# An arginine-rich site on a bacterial histidine kinase

One arginine stands out at this site: it projects from a helix near the end of the target chain, and the starting binder surrounds it with glutamates and a tyrosine. The target is a bacterial histidine kinase, or possibly one domain of it, and the binder is an 81-residue helical miniprotein.

Target sequence: MEPPFPALSGADLDRLGAALLRSAADAIVYSGKDGRIGFWNEGAERLFGFTASEAVGQSLDLIIPERQRARHWEGYDAVMATGESRYGKGDTLSVPALHKDGRRISVEFTIVPVHDENGAMAGMAAVLRDVTARFEEMKALRRQLSGR

Starting binder: MSKYSKEEIREKLEAMVEELAREYPEMADLLREQRDAALEVLEAGGSLDDVYDAMFEPLYNNPALQELFIIGDGFFDEEFQ

The predicted pose of the binder on its target:
């Protein structure tokens, strides 16, 4: 008779969390109150081309096209002030971003507000994926249907 | 220091908007309204970034228009590298 499958404990959950943060396929990025990068996993290295050592300590401007920065910081500041995303809970966001080599990419992401032990906003985590190919395919299909 | 003249910006913006309107005919009125707002900014002496913001602000502030925003941003990026 096989033993029952045990539920994850606090230590096992911590170990699972560390594995997901470091090695998940998706990019995971954390930034603090000042908008500086505090965590950059292996998925973020693959997505954006910057290593963790290049990215940690830098502003999120590192991956944000210049035209998008004012809008990004307005949204960032609003979330830091309220603790909630203005696009609704669970909604994904799609935005342009920059790869290290300068090319424009499209990313889809969700935001997780992070609070300190006193319940105050400490920063935000993002889980991101590359959707560049999806949007290029949509663009190509629309051009084909429009006769272009 | 813009590498494009005002006339070049106007021509590129109008061409881009008509291409988008053809691909998104259900949004053509909105796209042309935003073109007109962006052209007003251009005629008032706005920078290329000011023109961009006037063109796309209603799109990127509306979750229902994210596809249109991403595709339009891509067209703008191609035209104004």
């Amino acid at each position: 008779m096989e033993p029952p499958f045990p539920a994850l404990s606090g230590a096992d959950l911590d170990r699972l969390g560390a594995a997901l943060l470091r090695s998940a396929a998706d990019a995971i990025v954390y930034s603090g109150k000042d908008g500086r990068i505090g965590f950059w996993n292996e998925g973020a290295e693959r997505l954006f081309g910057f290593t963790a050592s290049e990215a940690v300590g830098q502003s999120l401007d590192l991956i944000i096209p210049e035209r998008q920065r004012a809008r990004h910081w307005e949204g960032y500041d609003a979330v830091m002030a309220t603790g909630e995303s203005r696009y609704g809970k669970g909604d994904t966001l799609s935005v342009p971003a920059l790869h290290k080599d300068g090319r424009r990419i499209s990313v889809e992401f969700t935001i997780v507000p992070v609070h300190d032990e006193n319940g105050a906003m400490a920063g935000m985590a993002a889980v991101l994926r590359d959707v560049t190919a999806r949007f290029e395919e949509m663009k190509a299909l629309r051009r084909q249907l429009s006769g272009r | 220091m813009s590498k494009y003249s005002k006339e070049e910006i106007r021509e590129k913006l109008e061409a881009m908007v008509e291409e988008l309107a053809r691909e998104y005919p259900e949004m053509a009125d909105l796209l042309r309204e935003q073109r007109d707002a962006a052209l007003e900014v251009l005629e008032a002496g706005g920078s290329l970034d000011d023109v961009y913001d006037a063109m796309f602000e209603p799109l990127y502030n509306n979750p229902a228009l994210q596809e249109l925003f991403i595709i339009g941003d891509g067209f703008f990026d191609e035209e104004f590298q």

That arginine is the target's Arg142, on a helix shared with Phe135, Lys139 and Arg143. The site continues across the target's strands, at Ser94, Pro96 and Arg104, to a helix bearing Arg67, Gln68 and Arg71. All structures and binding outcomes here are computed, not measured. Each trial makes substitutions in the running best, which is initially the starting binder.

## The two flanks of the site

The first trial, Y52F+F80L, is predicted to weaken affinity greatly. In the starting binder, Tyr52 on helix 3 lies against the target's Arg67 and hydrogen-bonds to its Gln68, while Phe80 only grazes that arginine. Phenylalanine lacks the hydroxyl for such a bond, but the variant has no reliable pose, and the two substitutions cannot be separated here.

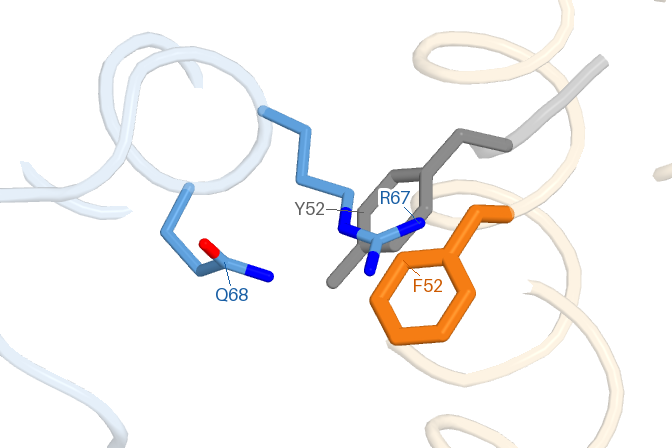
Y52F beside the target's Arg67 and Gln68, with the old side chain gray, the new one orange and target residues blue. Only one of the repeated predictions is pictured each time, with dashes for its possible hydrogen bonds; some don't hold up in repeat predictions, and the text doesn't count them.

The E23D mutant looks like a large improvement in the model. On binder helix 1, Glu23 lies along the target's Arg142 and Arg143 and forms a salt bridge with the latter. Aspartate keeps a backbone hydrogen bond to Arg142 but turns to the target's Ser146 for a hydrogen bond and Arg148 for a salt bridge. The shorter side chain seems to place its charge better, even though the binder's Glu78 loses its pairing with the target's Lys139. This becomes the running best.

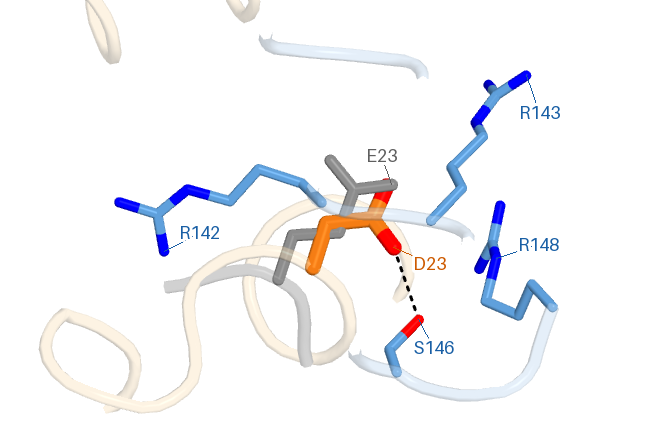
E23D among the target's Arg142, Arg143, Ser146 and Arg148.

In this model, E67L+I70A+I71Y+F75V appears to leave the binder much worse at binding. All sit on helix 4, where Glu67 pairs with the target's Arg142, Ile70 covers its Ser94, Val95 and Phe135, and Ile71 meets its Phe135 and Lys139. Phe75 has no stable partner. No dependable pose emerges, perhaps because the set removes a charge and reshapes the central nonpolar patch at once.

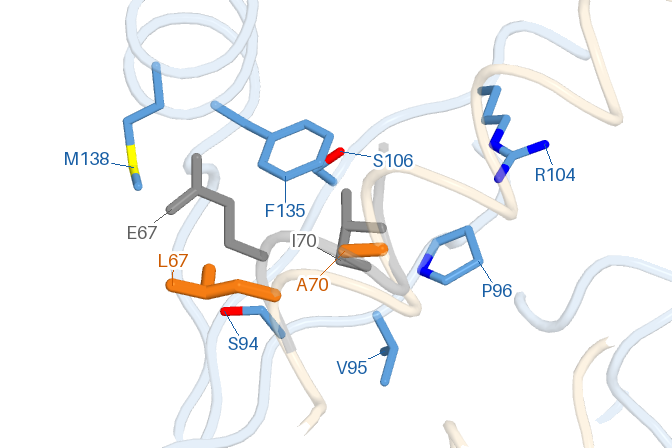
I70A and E67L near the target's Ser94, Val95, Phe135 and Met138.

The D23F+D53E+Q66R+D77S form is predicted to perform far worse than the running best. The binder's Phe23 rests on the target's Lys139, Arg142 and Arg143 but cannot form the salt bridge to Arg148. Binder Glu53 loses the aspartate's bridge to target Arg71, Ser77 scarcely reaches target Arg104, and Arg66 moves its hydrogen bond from the target's Ser94 backbone to Thr92. Losing acids and adding a positive charge probably suits this basic surface poorly.

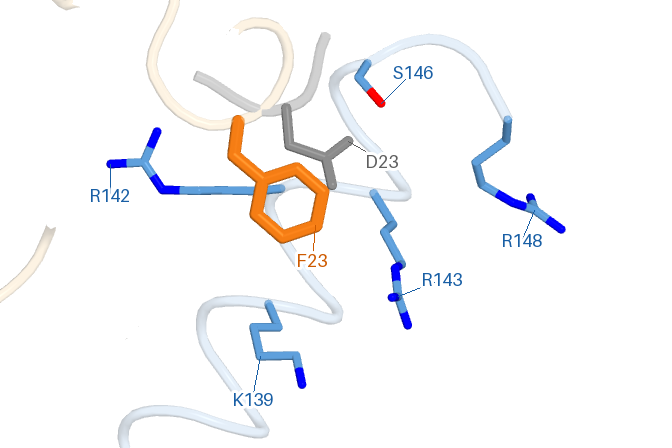
D23F beside the target's Lys139, Arg142, Arg143 and Arg148.

## Aromatic side chains by the target's Arg67

When Y52F is applied alone, binding should weaken sharply, according to the prediction. The ring still lies on the target's Arg67, but the hydrogen bond to its Gln68 disappears. The binder's acids also change partners, with Asp73 and Asp77 replacing Asp49 at that arginine. Since only a hydroxyl is removed, its bond probably helps hold this flank in position.

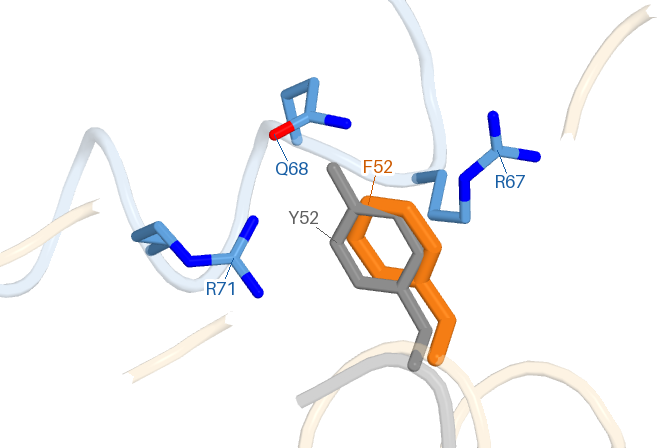
Y52F with the target's Arg67, Gln68 and Arg71.

There is reason to expect that F76L makes binding weaker. Phe76, on binder helix 4, rests against the target's Arg67, whereas leucine finds no lasting contact. Across the site, the binder's Glu19 and Arg22 also let go of the target's Arg148. A broad ring plausibly suits arginine's flat guanidinium group better than a small branched chain does.

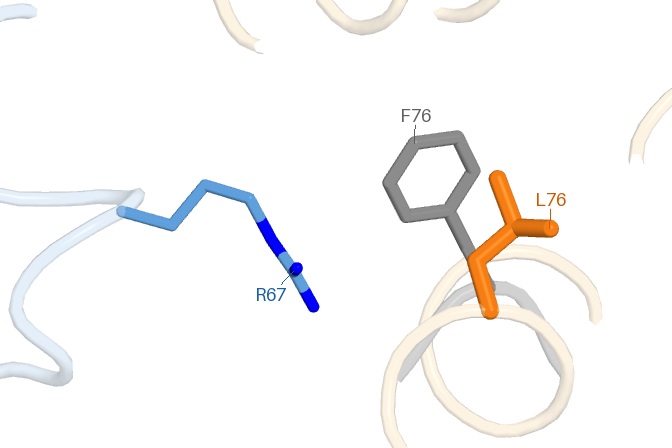
F76L next to the target's Arg67.

## Around the target's Phe135 and Arg142

Y24F+M27R is predicted to leave affinity about as it is. In the loop after binder helix 1, Phe24 sits on the target's Arg142 just as tyrosine does, so this hydroxyl seems dispensable. Neither residue at position 27 engages the target steadily. The binder's Asp23 loses its bond to target Ser146 and Ile71 slips off target Phe135, with no apparent net cost. The running best is unchanged.

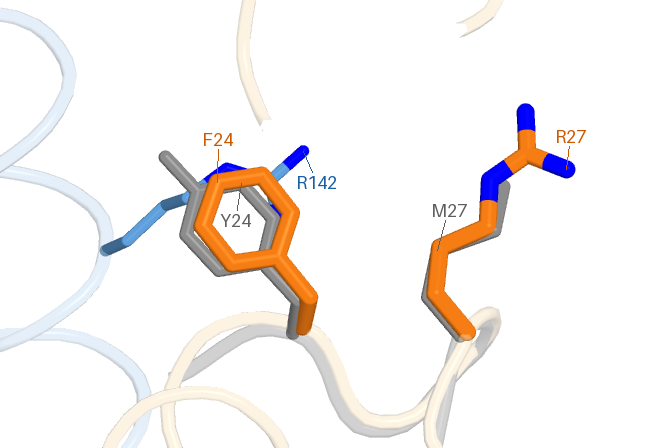
Y24F and M27R, drawn with the target's Arg142.

The Y24R+F80Y mutant looks like a large step backward in the model. It replaces the ring on the target's Arg142 with a like charge, and adds a hydroxyl to binder residue 80, at the fringe of target Arg67. Repulsion is a reasonable suspect, though without a trustworthy pose the cause stays open.

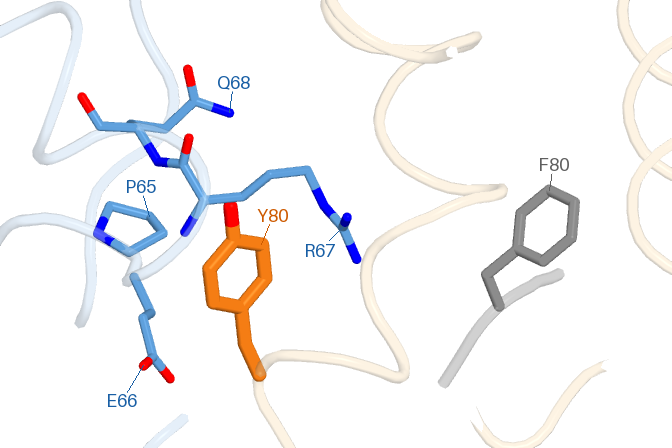
F80Y, laid onto the earlier design's pose, near the target's Glu66, Arg67 and Gln68.

In this model, I71E appears to leave the binder worse at binding. The binder's Ile71 touches the target's Phe135 and Lys139, while glutamate keeps only the lysine and forms no salt bridge with it. A carboxylate is costly to shield from water, which may explain why a nearby positive charge is not enough.

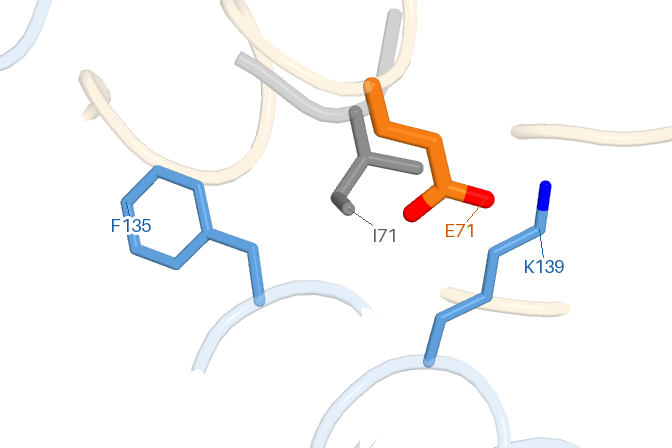
I71E beside the target's Phe135 and Lys139.

The D23E+E40A form is predicted to perform worse than the running best. The binder's Glu23 returns to the target's Arg143 and gives up Ser146 and Arg148. Position 40, on helix 2, has no steady target contact either way, so the result fits a preference for the shorter acid at 23.

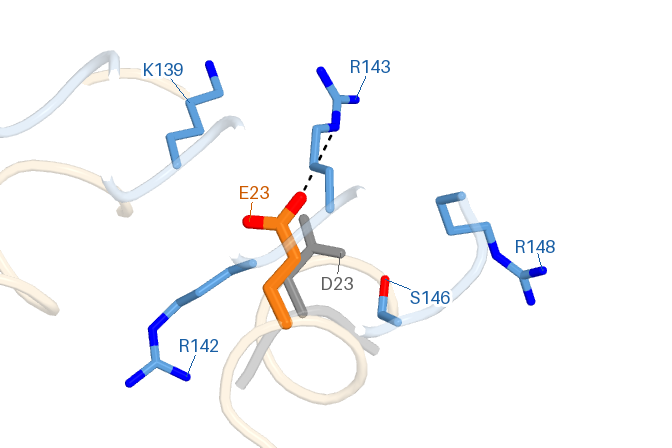
D23E among the target's Arg142, Arg143, Ser146 and Arg148.

With Y24I+E26V applied, modelled binding weakens greatly. The binder's Ile24 still touches the target's Arg142, but Val26 cannot replace glutamate's salt bridge to it, and Asp23 loses its backbone hydrogen bond there. The loop seems to need its acid, its ring or both to hold this arginine.

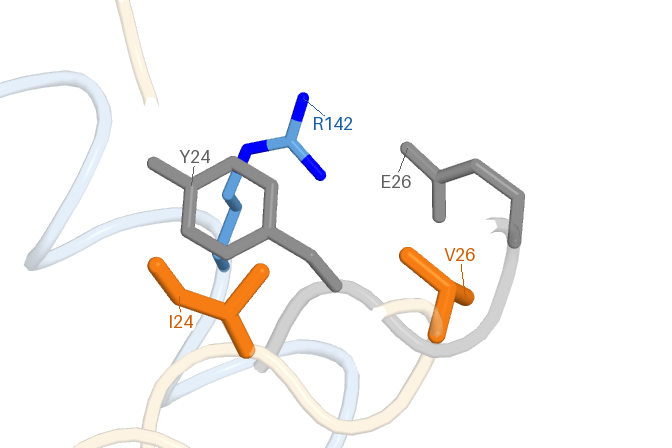
Y24I and E26V around the target's Arg142.

There is reason to expect that Y52E+I70S makes binding much weaker. The binder loses the tyrosine that engages the target's Arg67 and Gln68, and a small polar serine replaces the isoleucine covering the target's Val95 and Phe135. No convincing pose remains. The earlier sensitivity of position 52 means the loss cannot be pinned on I70S.

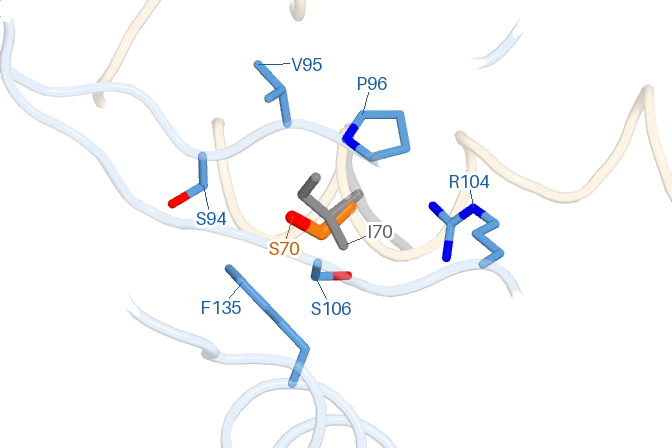
I70S, laid onto the earlier design's pose, facing the target's Ser94, Val95, Pro96 and Phe135.

E26I+E67L+D73N+F75Y is predicted to weaken affinity greatly. The binder's Glu26 and Glu67 normally pair with the target's Arg142, and Asp73 with its Arg104, while Phe75 has no regular partner. Neutralizing these acids together could explain why the model cannot place the variant with confidence, and it leaves the effect of Tyr75 unknown.

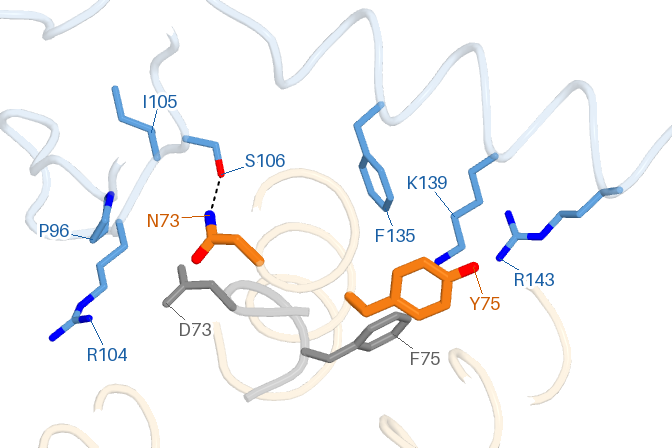
D73N and F75Y near the target's Pro96, Arg104, Lys139 and Arg143.

## Helix 3, helix 4 and the binder's periphery

The Y24F+D49W+L59F+Y60W mutant looks like an improvement in the model. On binder helix 3, Trp49 trades a salt bridge with the target's Arg67 for packing on its Glu66 and Arg67. The binder's Asp73 takes up that bridge, and Asp77 touches the arginine as Phe76 leaves it. In the following loop, Trp60 covers the target's Gln68 as well as Arg71. Binder Phe24 stays on target Arg142, and Phe59 makes no steady contact. The broader tryptophan rings are the likeliest contributors, though neither is tested alone. All four substitutions enter the running best.

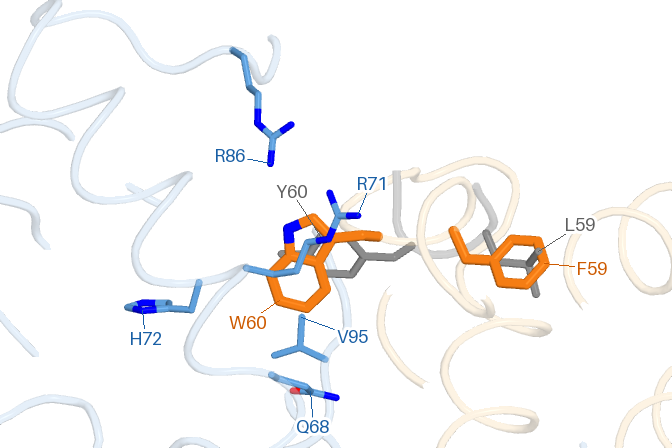
Y60W and L59F near the target's Gln68, Arg71 and His72.

In this model, E8Q appears to leave the binder no better or worse at binding. Position 8, on helix 1, has no stable contact with the target as either residue, so its charge probably matters little. A hydrogen bond appears between binder Trp49 and target Glu66 without a clear benefit, and the substitution is not kept.

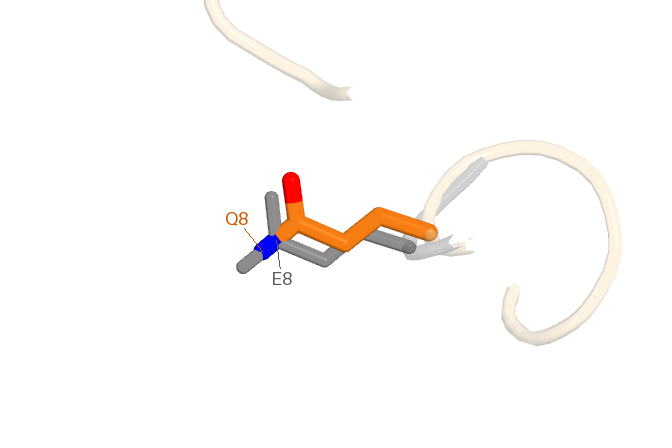
E8Q, with no target residue close enough to draw.

On this newer background, the I71E form is predicted to perform far worse than the running best, and it yields no reliable pose. The binder's Ile71 now rests only on the target's Lys139, so lost contact with Phe135 cannot be the whole explanation. Both trials suggest that this position favors a nonpolar side chain against the lysine's hydrocarbon stem.

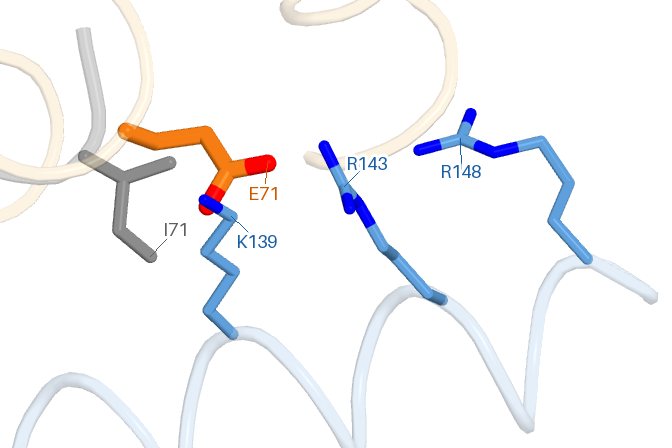
I71E, laid onto the earlier design's pose, near the target's Lys139, Arg143 and Arg148.

When M27R+F75Y is applied, predicted binding strengthens. The binder's Phe75 only brushes the target's Arg143, whereas tyrosine lies on its Lys139 and hydrogen-bonds to Arg143 and Arg148. Binder Phe76 also returns to target Arg67, and Trp49 bonds to target Glu66. Binder Arg27 still has no steady partner, so the added hydroxyl is the more plausible source of the gain, though it is not isolated. Both substitutions are carried forward.

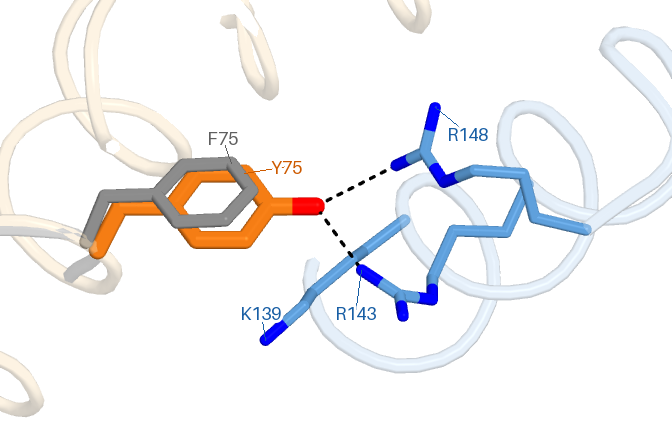
F75Y with the target's Lys139, Arg143 and Arg148.

There is reason to expect that E19Y+D73G makes binding much weaker. The binder's Glu19 pairs with the target's Arg143, while Asp73 bridges its Arg67 and Arg104, hydrogen-bonds to Gln68 and touches Pro96. Neither replacement keeps a steady contact, and the pose shifts, bringing the binder's Trp49 and Tyr52 onto target Arg104. Losing the well-connected aspartate probably matters, and glycine may also loosen helix 4.

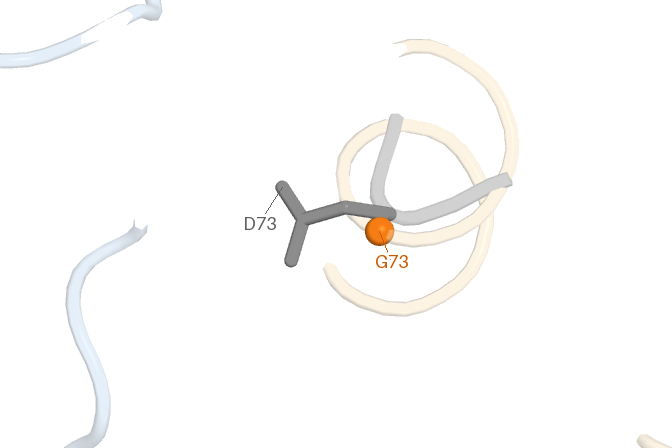
D73G, with the old binder laid onto the new pose and no target residue close enough to draw.

## What the target wants from a binder

The best design overall carries E23D+Y24F+M27R+D49W+L59F+Y60W+F75Y. It is predicted to bind far better than the starting binder, with a confidently modelled interface.

Final binder: MSKYSKEEIREKLEAMVEELARDFPERADLLREQRDAALEVLEAGGSLWDVYDAMFEPFWNNPALQELFIIGDGYFDEEFQ

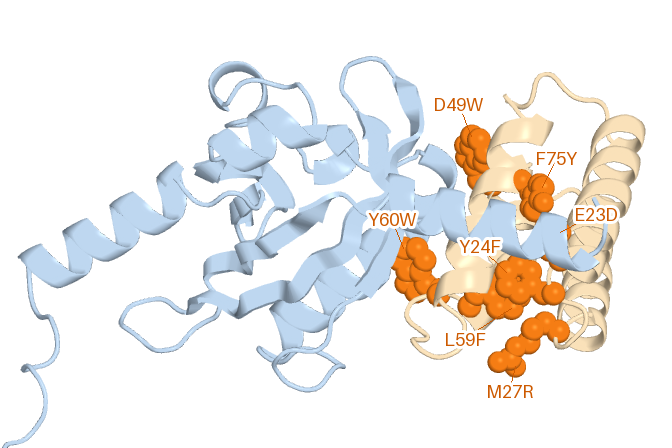
The whole final complex, with the target pale blue, the binder pale orange and side chains that differ from the start as orange spheres.

The predictions favor well-placed acids against this basic site. The clearest case is a short aspartate at binder position 23, reaching the target's Arg148. Trials with several substitutions also support keeping the binder's Glu26 and Glu67 on target Arg142, and its Asp73 between target Arg67 and Arg104.

They also favor aromatic rings along the target's long side chains. Binder position 52 prefers tyrosine, with its bond to target Gln68, and position 76 prefers phenylalanine to leucine, while 24 accepts either tyrosine or phenylalanine. Tryptophans at 49 and 60 and tyrosine at 75 look useful, although each arrives with other substitutions.

At the center, the predictions favor keeping the binder's Ile71 and, less certainly, Ile70, over the target's Lys139, Phe135 and strands. They argue against an acid at 71, removing the hydroxyl at 52, stripping away paired acids, and adding positive charge directly opposite the target's arginines.